Client: A lone tyrosine sits beside the exposed strands of this site on LptC, a periplasmic lipopolysaccharide export protein from Nitrospirota. I have a 64-residue minibinder for it.

Target: MILACFLAYLLVTNSTTVSTPTAAAPGSMGTADATISKFTFTQTKGDTVQWQVQAQEARLFERDKQAKLQVVVVTLFGQQGKELTVNGDEGTLNTETKNFVLANRSEPLVISTQSGYVIYTNHLAWTDQTREIRTQDPVRIVGHGLEVTGRGLLGHLDTEEFEVLEDVHVDLAPAS

Starting binder: QSVDAPGKFFLLINKDGNQFIVIVLSENTELVYFFDTQELFLARYDPDEGEYYIEELDSFDDVN

The two are predicted to dock like this:
């Protein structure tokens, strides 16, 4: 799996020109340089996949180093089997910095952790250099009998530690 | 059981891989709950005496 993702990375993201099974006319959606159906972007470090973005549609803006995405799934791979999956309606990926932002339109963003938590919010930013997720919006965390609401979140992928910044309400179901 | 806090909430993992939460109630006061033992503690720091003391609680409702 990791080797296959690495090869896909070399063929799709590093070769400058992205080929797709279904191509749309460049610039047909205003200022977009290309439109790609079933877009995949894989970020690697050496032989290890760091994260992968999949979208039903991507509009590429080469001058801005951006891909604007529709119907997005992001999988972030942490250390020691830690993993986050994020589902969102829209996203923007900066192909130079490898940072991205996801946002909802009609349904909340859903972030699922390997440890069994689900996090709901409206906006999520990934900072690749620090491997952190962040939002300033309302959040709700649910899992293992815990429900937390608040405003603002900072999450660290490699430790799977989360901080809710303010206006915290915690509900914890007692074990019987 | 529930609590409102103006401070921060942390979901953390200790060195053994066990999750716990910290709820900051005020500058010197926090709640700590360990999922593996289901123990709840109130931690208070007294800056005048430089002492930190811990009391086990039955529920969030025991917090003043």
């Amino acid at each position: 799996m990791i080797l296959a993702c690495f090869l896909a990375y070399l063929l799709v993201t590093n070769s400058t020109t992205v080929s797709t099974p279904t191509a749309a006319a460049p610039g047909s959606m205003g200022t977009a340089d290309a439109t790609i159906s079933k877009f995949t972007f894989t970020q690697t470090k050496g032989d290890t996949v760091q994260w992968q973005v999949q979208a039903q549609e991507a509009r590429l803006f080469e001058r801005d180093k951006q891909a604007k995405l529709q119907v997005v799934v992001v999988t972030l791979f942490g250390q020691q089997g830690k993993e986050l999956t994020v589902n969102g309606d829209e996203g923007t990926l900066n192909t130079e910095t490898k940072n991205f932002v996801l946002a909802n339109r009609s349904e909340p963003l859903v972030i699922s952790t390997q440890s069994g938590y689900v996090i709901y919010t409206n906006h999520l930013a990934w900072t690749d250099q620090t491997r952190e997720i962040r939002t300033q919006d309302p959040v709700r965390i649910v899992g293992h009998g815990l429900e937390v609401t608040g405003r603002g979140l900072l999450g660290h992928l490699d430790t799977e530690e989360f901080e809710v910044l303010e206006d915290v309400h915690v509900d914890l179901a007692p074990a019987s | 059981q529930s609590v409102d806090a103006p401070g921060k909430f942390f979901l953390l993992i200790n060195k053994d891989g066990n999750q716990f939460i910290v709820i900051v109630l005020s500058e010197n006061t926090e709640l700590v709950y360990f999922f593996d033992t289901q123990e709840l503690f109130l931690a208070r720091y007294d800056p005048d005496e430089g002492e930190y003391y811990i009391e086990e609680l039955d529920s969030f409702d025991d917090v003043n």

Consultant: That is the target's Tyr117; residues numbered above 100 here are the target's, and the rest are the binder's. The binder's first two strands pair with the target's backbone between Phe162 and Leu172. All structures and changes in binding are computed, not measured.

Client: As a first step, do I13V, Q19H, F35L and Y52F make it bind better?

Consultant: Yes, predicted binding goes up, so this becomes the running best. His19 gives up glutamine's hydrogen bond to Tyr117 but stays against the ring and bonds to Glu160's backbone. Val13 shifts from Glu160 to Glu161, adding a backbone hydrogen bond. Leu35 loses phenylalanine's contact with Leu146, and position 52 stays off the interface. The new bonds may help, but no replacement is isolated.

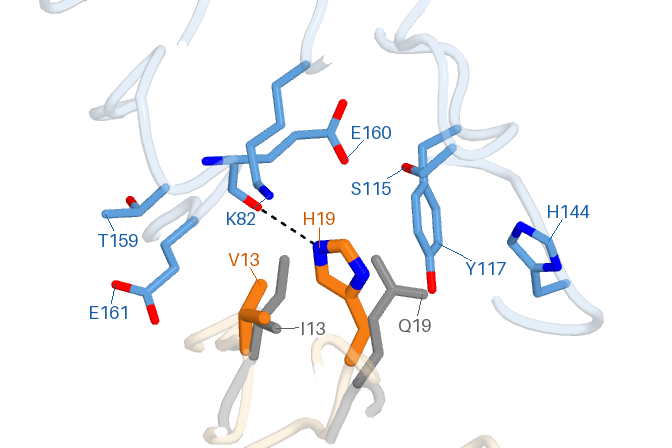
I13V and Q19H near Tyr117, Glu160 and Glu161, with old side chains gray, new ones orange and target residues blue. Throughout, dashed lines are the polar contacts of just the one model drawn; only those that persist from model to model count as bonds in the text.

Client: My budget only covers improvements. Do D4I and L35I qualify?

Consultant: They don't; modelled binding goes down. Ile4 still lies against His169, but its hydrocarbon side chain cannot make aspartate's hydrogen bond, a plausible cause. Loop position 35 only grazes Tyr117 and His144 either way.

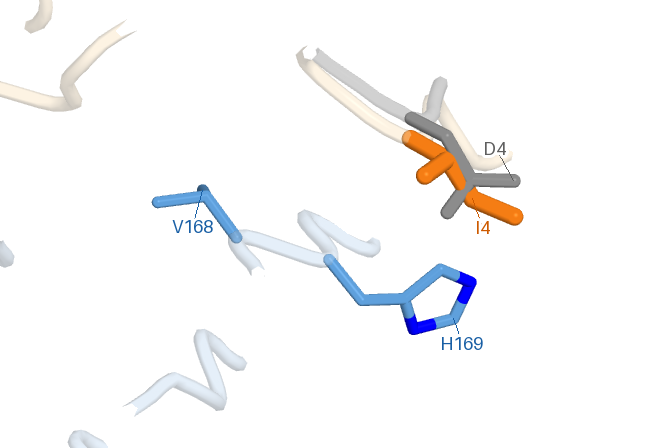
D4I beside Val168 and His169, with the old binder laid onto the new pose.

Client: Will S2A, V3I, F9Y and L11A let it engage more strongly?

Consultant: No, far less strongly in the prediction, with no reliable placement. In the running best, Phe9 lies among Val148, Val164, Val168 and Val170, and Leu11 against Tyr117 and Phe162. Adding a hydroxyl among valines while shortening the leucine could spoil that hydrophobic core, though the first-strand replacements may contribute.

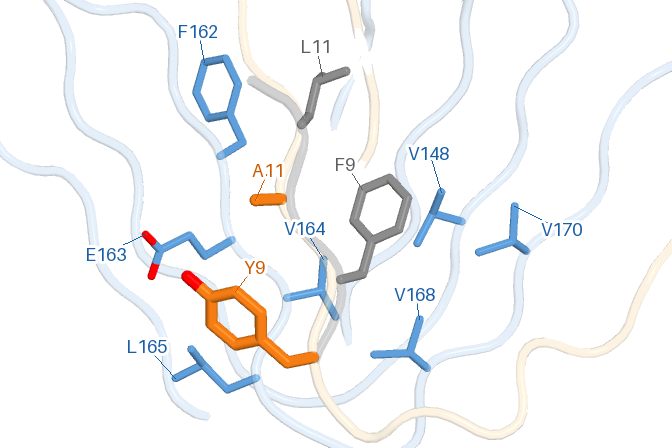
F9Y and L11A near Val148, Phe162, Val164 and Val168.

Client: Would F10I and L12G disrupt binding?

Consultant: Yes, binding is predicted to suffer. On the second strand, Phe10 rests on Glu163 and Leu12 on Glu161; their replacements hardly reach them. Glycine removes a side chain and tends to loosen a strand, which may outweigh new contacts at His19.

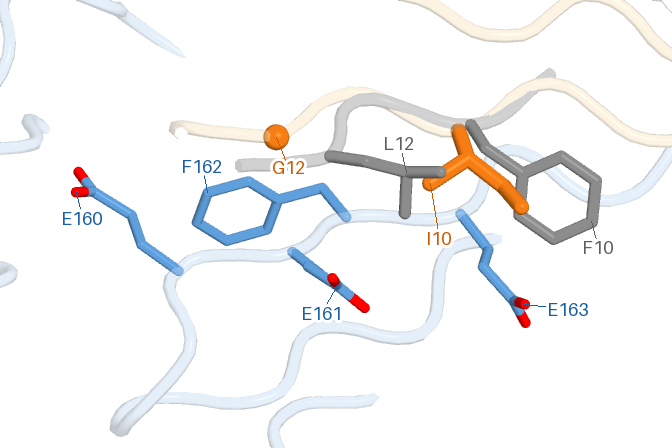
F10I and L12G opposite Glu161 and Glu163.

Client: Can I order Q1S and V3L without worrying about losing binding?

Consultant: Yes, predicted binding improves, and both join the running best. These first-strand positions keep their backbone bonds to Leu172 and Val170. Leu3 adds a backbone hydrogen bond to His169, and Phe9 now also reaches Leu146, suggesting that the strand seats more snugly.

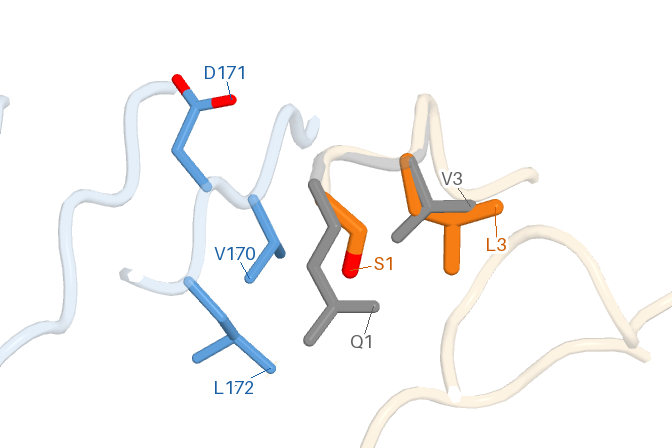
V3L and Q1S along Val170, Asp171 and Leu172.

Client: Do A5I, G7M, F9M and I21K make it bind better?

Consultant: No, it is predicted to bind far worse, and its position becomes uncertain. Ala5 and Gly7 are small residues by Val168, so bulk may crowd them. The variant also loses Phe9's ring and puts a charge where Ile21 meets hydrophobic Leu146. Any of these could matter.

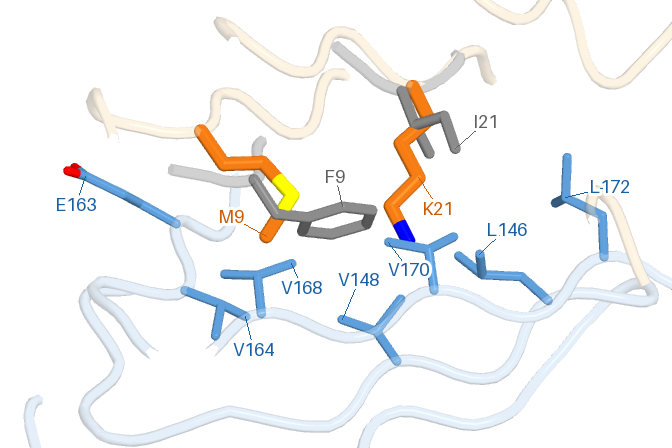
F9M and I21K near Leu146, Val148 and Val170, with the variant laid onto the earlier pose.

Client: Do G7E, F9Y, L35I and Q38K earn a place in my budget?

Consultant: They don't; computed binding falls steeply and the binder shifts. Tyr9 leaves the valine cluster for Leu165, while Phe10 takes over the backbone bond to Val164, as though the strand has slipped. Glu7 and Lys38 find no lasting partner, and Ile35 meets His144. Tyrosine may suit that greasy cluster poorly, but it is not tested alone.

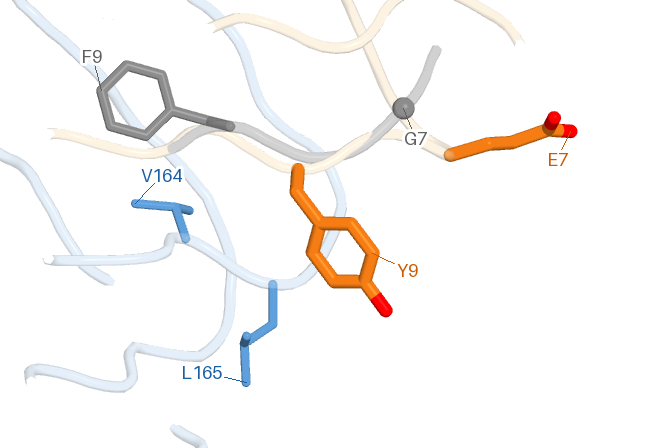
F9Y and G7E near Val164 and Leu165, with the old binder laid onto the new pose.

Client: Will V13T and H19R strengthen the engagement?

Consultant: No, the prediction is weaker. Arg19 stays against Tyr117 but trades histidine's hydrogen bond to Glu160 for one to His144. The more polar Thr13 only brushes Glu160, where valine rests in the running best. Loosening around that glutamate may be the cost.

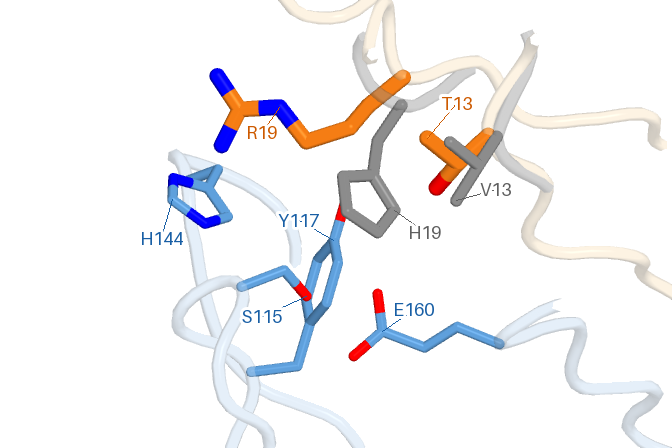
H19R and V13T near Tyr117, His144 and Glu160, with the old binder laid onto the new pose.

Client: Would Y33V and F60Y disrupt binding?

Consultant: Yes, severely, by prediction. Tyr33 and Phe60 both cover Leu172. Valine scarcely reaches it, and Tyr60 loses phenylalanine's contact with Val170. Leu35 and Gln38 move onto Leu172, apparently without compensating for the lost aromatic cover.

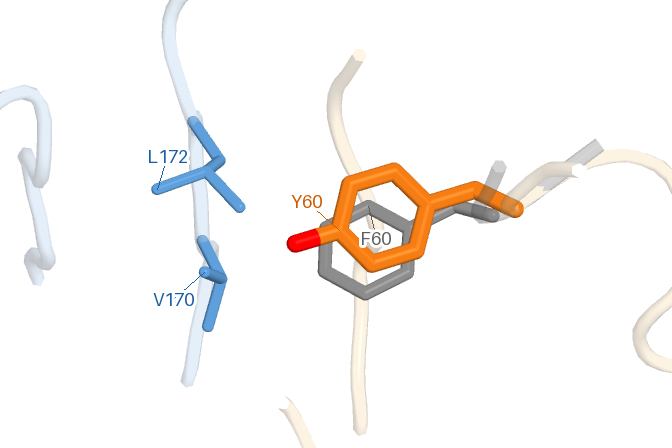
F60Y beside Val170 and Leu172.

Client: Are K8P and L35M safe to order?

Consultant: Yes, modelled binding improves, and both are carried forward. Pro8 loses lysine's salt bridge to Glu163 yet still touches that residue and Leu165. Nearby, Pro6 gains a backbone hydrogen bond with Asp167, and Met35 settles against His144. Proline may stiffen the bend between the strands, though methionine could share the credit.

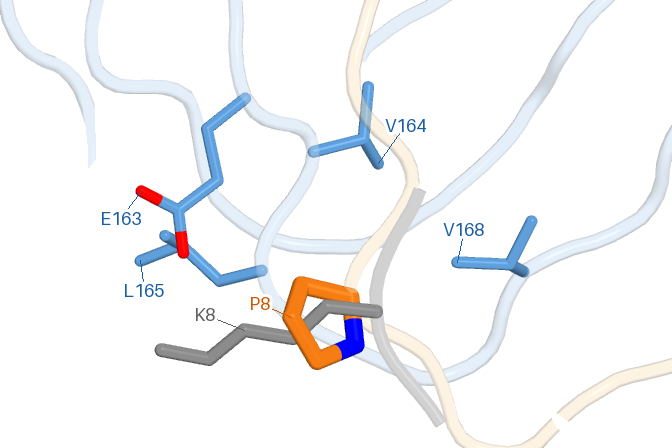
K8P beside Glu163 and Leu165.

Client: Do A5R and L12Y make it bind better?

Consultant: No, predicted binding is far worse. Arg5 keeps the backbone bond to Val168 and Tyr12 still lies on Glu161. Pro8 loses Leu165, but other contacts appear, so the contacts don't explain a drop this large.

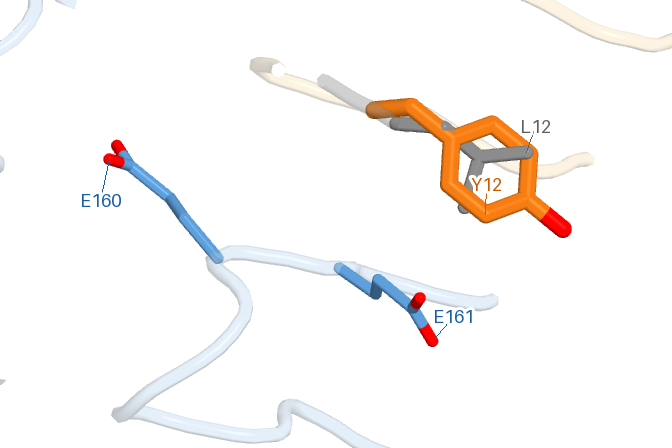
L12Y beside Glu160 and Glu161.

Client: Do I21L and R44E qualify as an improvement?

Consultant: They don't; computed binding is about flat, so the running best stays. Leucine, similarly sized and hydrophobic, meets Leu146 as isoleucine does, although Phe9 loses touch with it. Position 44 reverses charge but has no lasting target contact in either form.

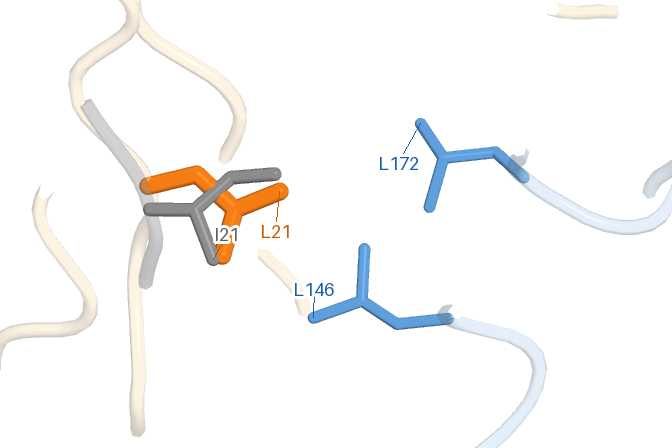
I21L near Leu146 and Leu172.

Client: Will S1Q, P8K, F10K and H19Q give stronger engagement?

Consultant: No, it is expected to weaken. Lys8 restores the salt bridge to Glu163 and Gln19 the hydrogen bond to Tyr117, while Gln1 and Lys10 keep their predecessors' partners. However, the Pro6 bond to Asp167 and the Met35 contact with His144 disappear. Extra polar pairings seem not to make up for that.

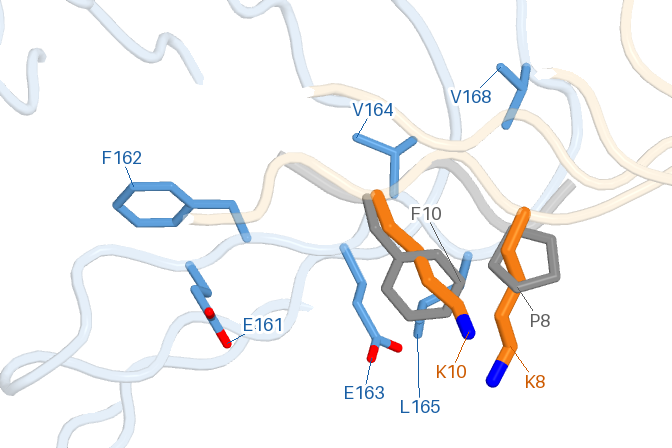
P8K and F10K near Glu163 and Leu165.

Client: Would S1G, P6I, F9Q and Y33H disrupt binding?

Consultant: Yes, predicted binding collapses, leaving no trustworthy arrangement to inspect. Glutamine puts a polar amide where Phe9 meets the valines, and histidine shrinks the ring covering Leu172. The other replacements may loosen the first strand and the following bend, so blame cannot be assigned.

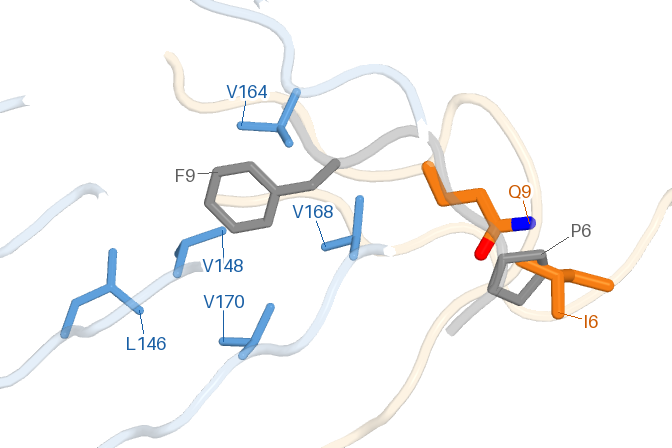
F9Q and P6I near Val148, Val164, Val168 and Val170.

Client: Can I order P8K, F9A, D16F and Q38E without losing binding?

Consultant: No, modelled binding drops. Ala9 keeps the backbone bond to Val164, but its methyl reaches only Val168, and Ile21 loses Leu146. Lys8 again pairs with Glu163, while Phe16 and Glu38 stay clear of the target. Hydrophobic contact is thinner, though that may not be the cause.

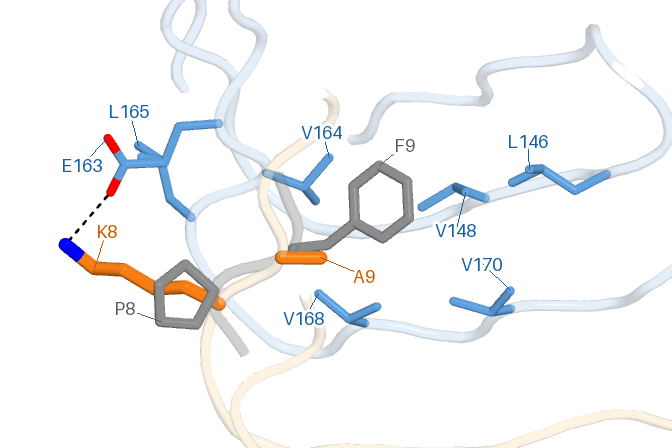
F9A and P8K near Glu163, Val164 and Val168.

Client: Do F9A and F10I make it bind better?

Consultant: No, predicted binding stays about the same, and neither is kept. Ala9 again gives up most of the ring's contacts, while Ile10 still meets Glu163. New contacts, including Leu11 with Ile141 and His19 with His144, may compensate. So the Phe9 ring is not indispensable, and L12G looks the likelier problem in the earlier F10I step.

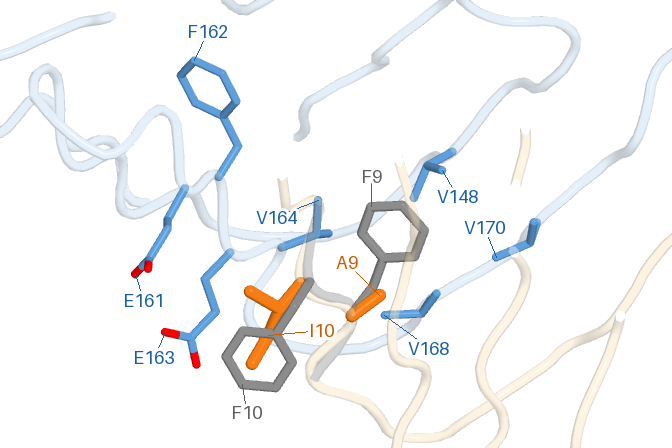
F9A and F10I near Glu163, Val164 and Val168.

Client: Would A5I and H19Q qualify for my budget?

Consultant: They wouldn't; computed binding goes down. Ile5 adds side-chain contact with Val168, and Gln19 hydrogen-bonds to Ser115 and Tyr117, while Pro8 loses Leu165. These mostly added contacts don't account for the decline.

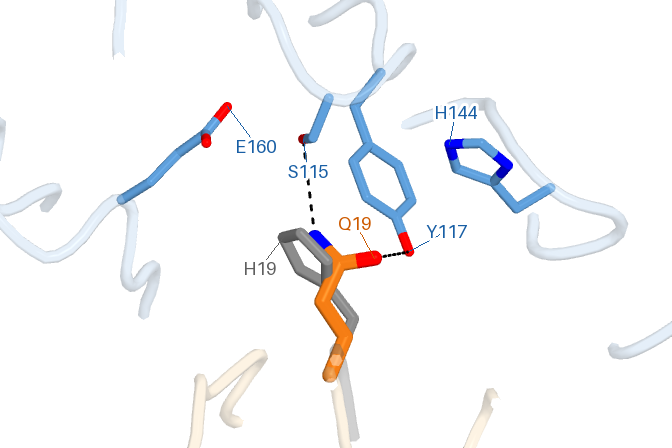
H19Q near Ser115 and Tyr117.

Client: Will L3Y, D4N, A5G and G7E let it engage more strongly?

Consultant: No, the prediction is far weaker, with no dependable binding position. These replacements alter the stretch facing Val168, His169 and Val170. A flexible glycine within the strand, a charge at the bend or the changes beside His169 could each upset the pairing.

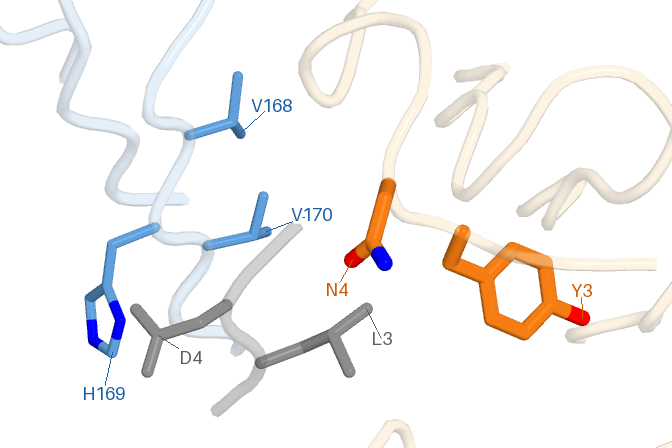
L3Y and D4N by His169 and Val170, with the variant laid onto the earlier pose.

Client: Which design comes out best overall?

Consultant: The one from the K8P and L35M step. Relative to the start it carries Q1S, V3L, K8P, I13V, Q19H, F35M and Y52F, and it is predicted to bind far better, with a confidently modelled interface.

Final binder: SSLDAPGPFFLLVNKDGNHFIVIVLSENTELVYFMDTQELFLARYDPDEGEFYIEELDSFDDVN

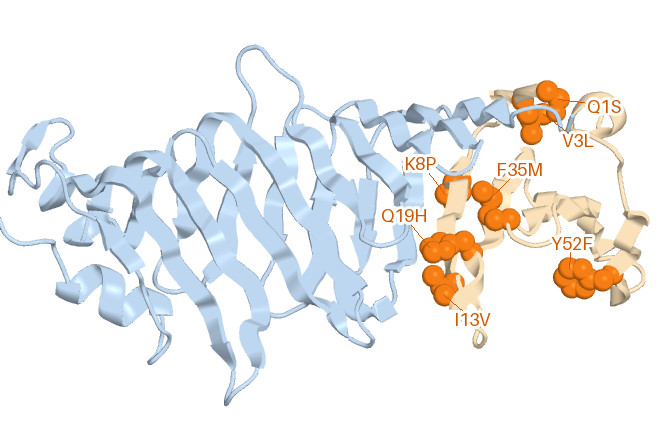
The final complex, target pale blue and binder pale orange, with side chains that differ from the start as orange spheres.

Client: What does this target want from a binder?

Consultant: The predictions favor continuous backbone pairing, from binder positions 1, 3, 5, 6, 9 and 11 to the target's Leu172, Val170, Val168, Asp167, Val164 and Phe162. They favor small residues at 5 and 7, proline at 8, and an aspartate at 4 to bond with His169.

Behind that pairing they favor hydrophobic side chains: Leu11 against Tyr117 and Phe162, isoleucine or leucine at 21 against Leu146, Ile23 against Val170, and Tyr33 and Phe60 over Leu172. Phe9 fills the valine cluster, although alanine can be tolerated. Leu12 suits Glu161, His19 suits Tyr117, and Met35 suits His144.

They disfavor tyrosine, glutamine or methionine at 9, charge at 7 or 21, glycine in the pairing strands, and giving up Pro8 or His19 for extra polar bonds. Since replacements always come in groups, these single-position preferences remain inferences.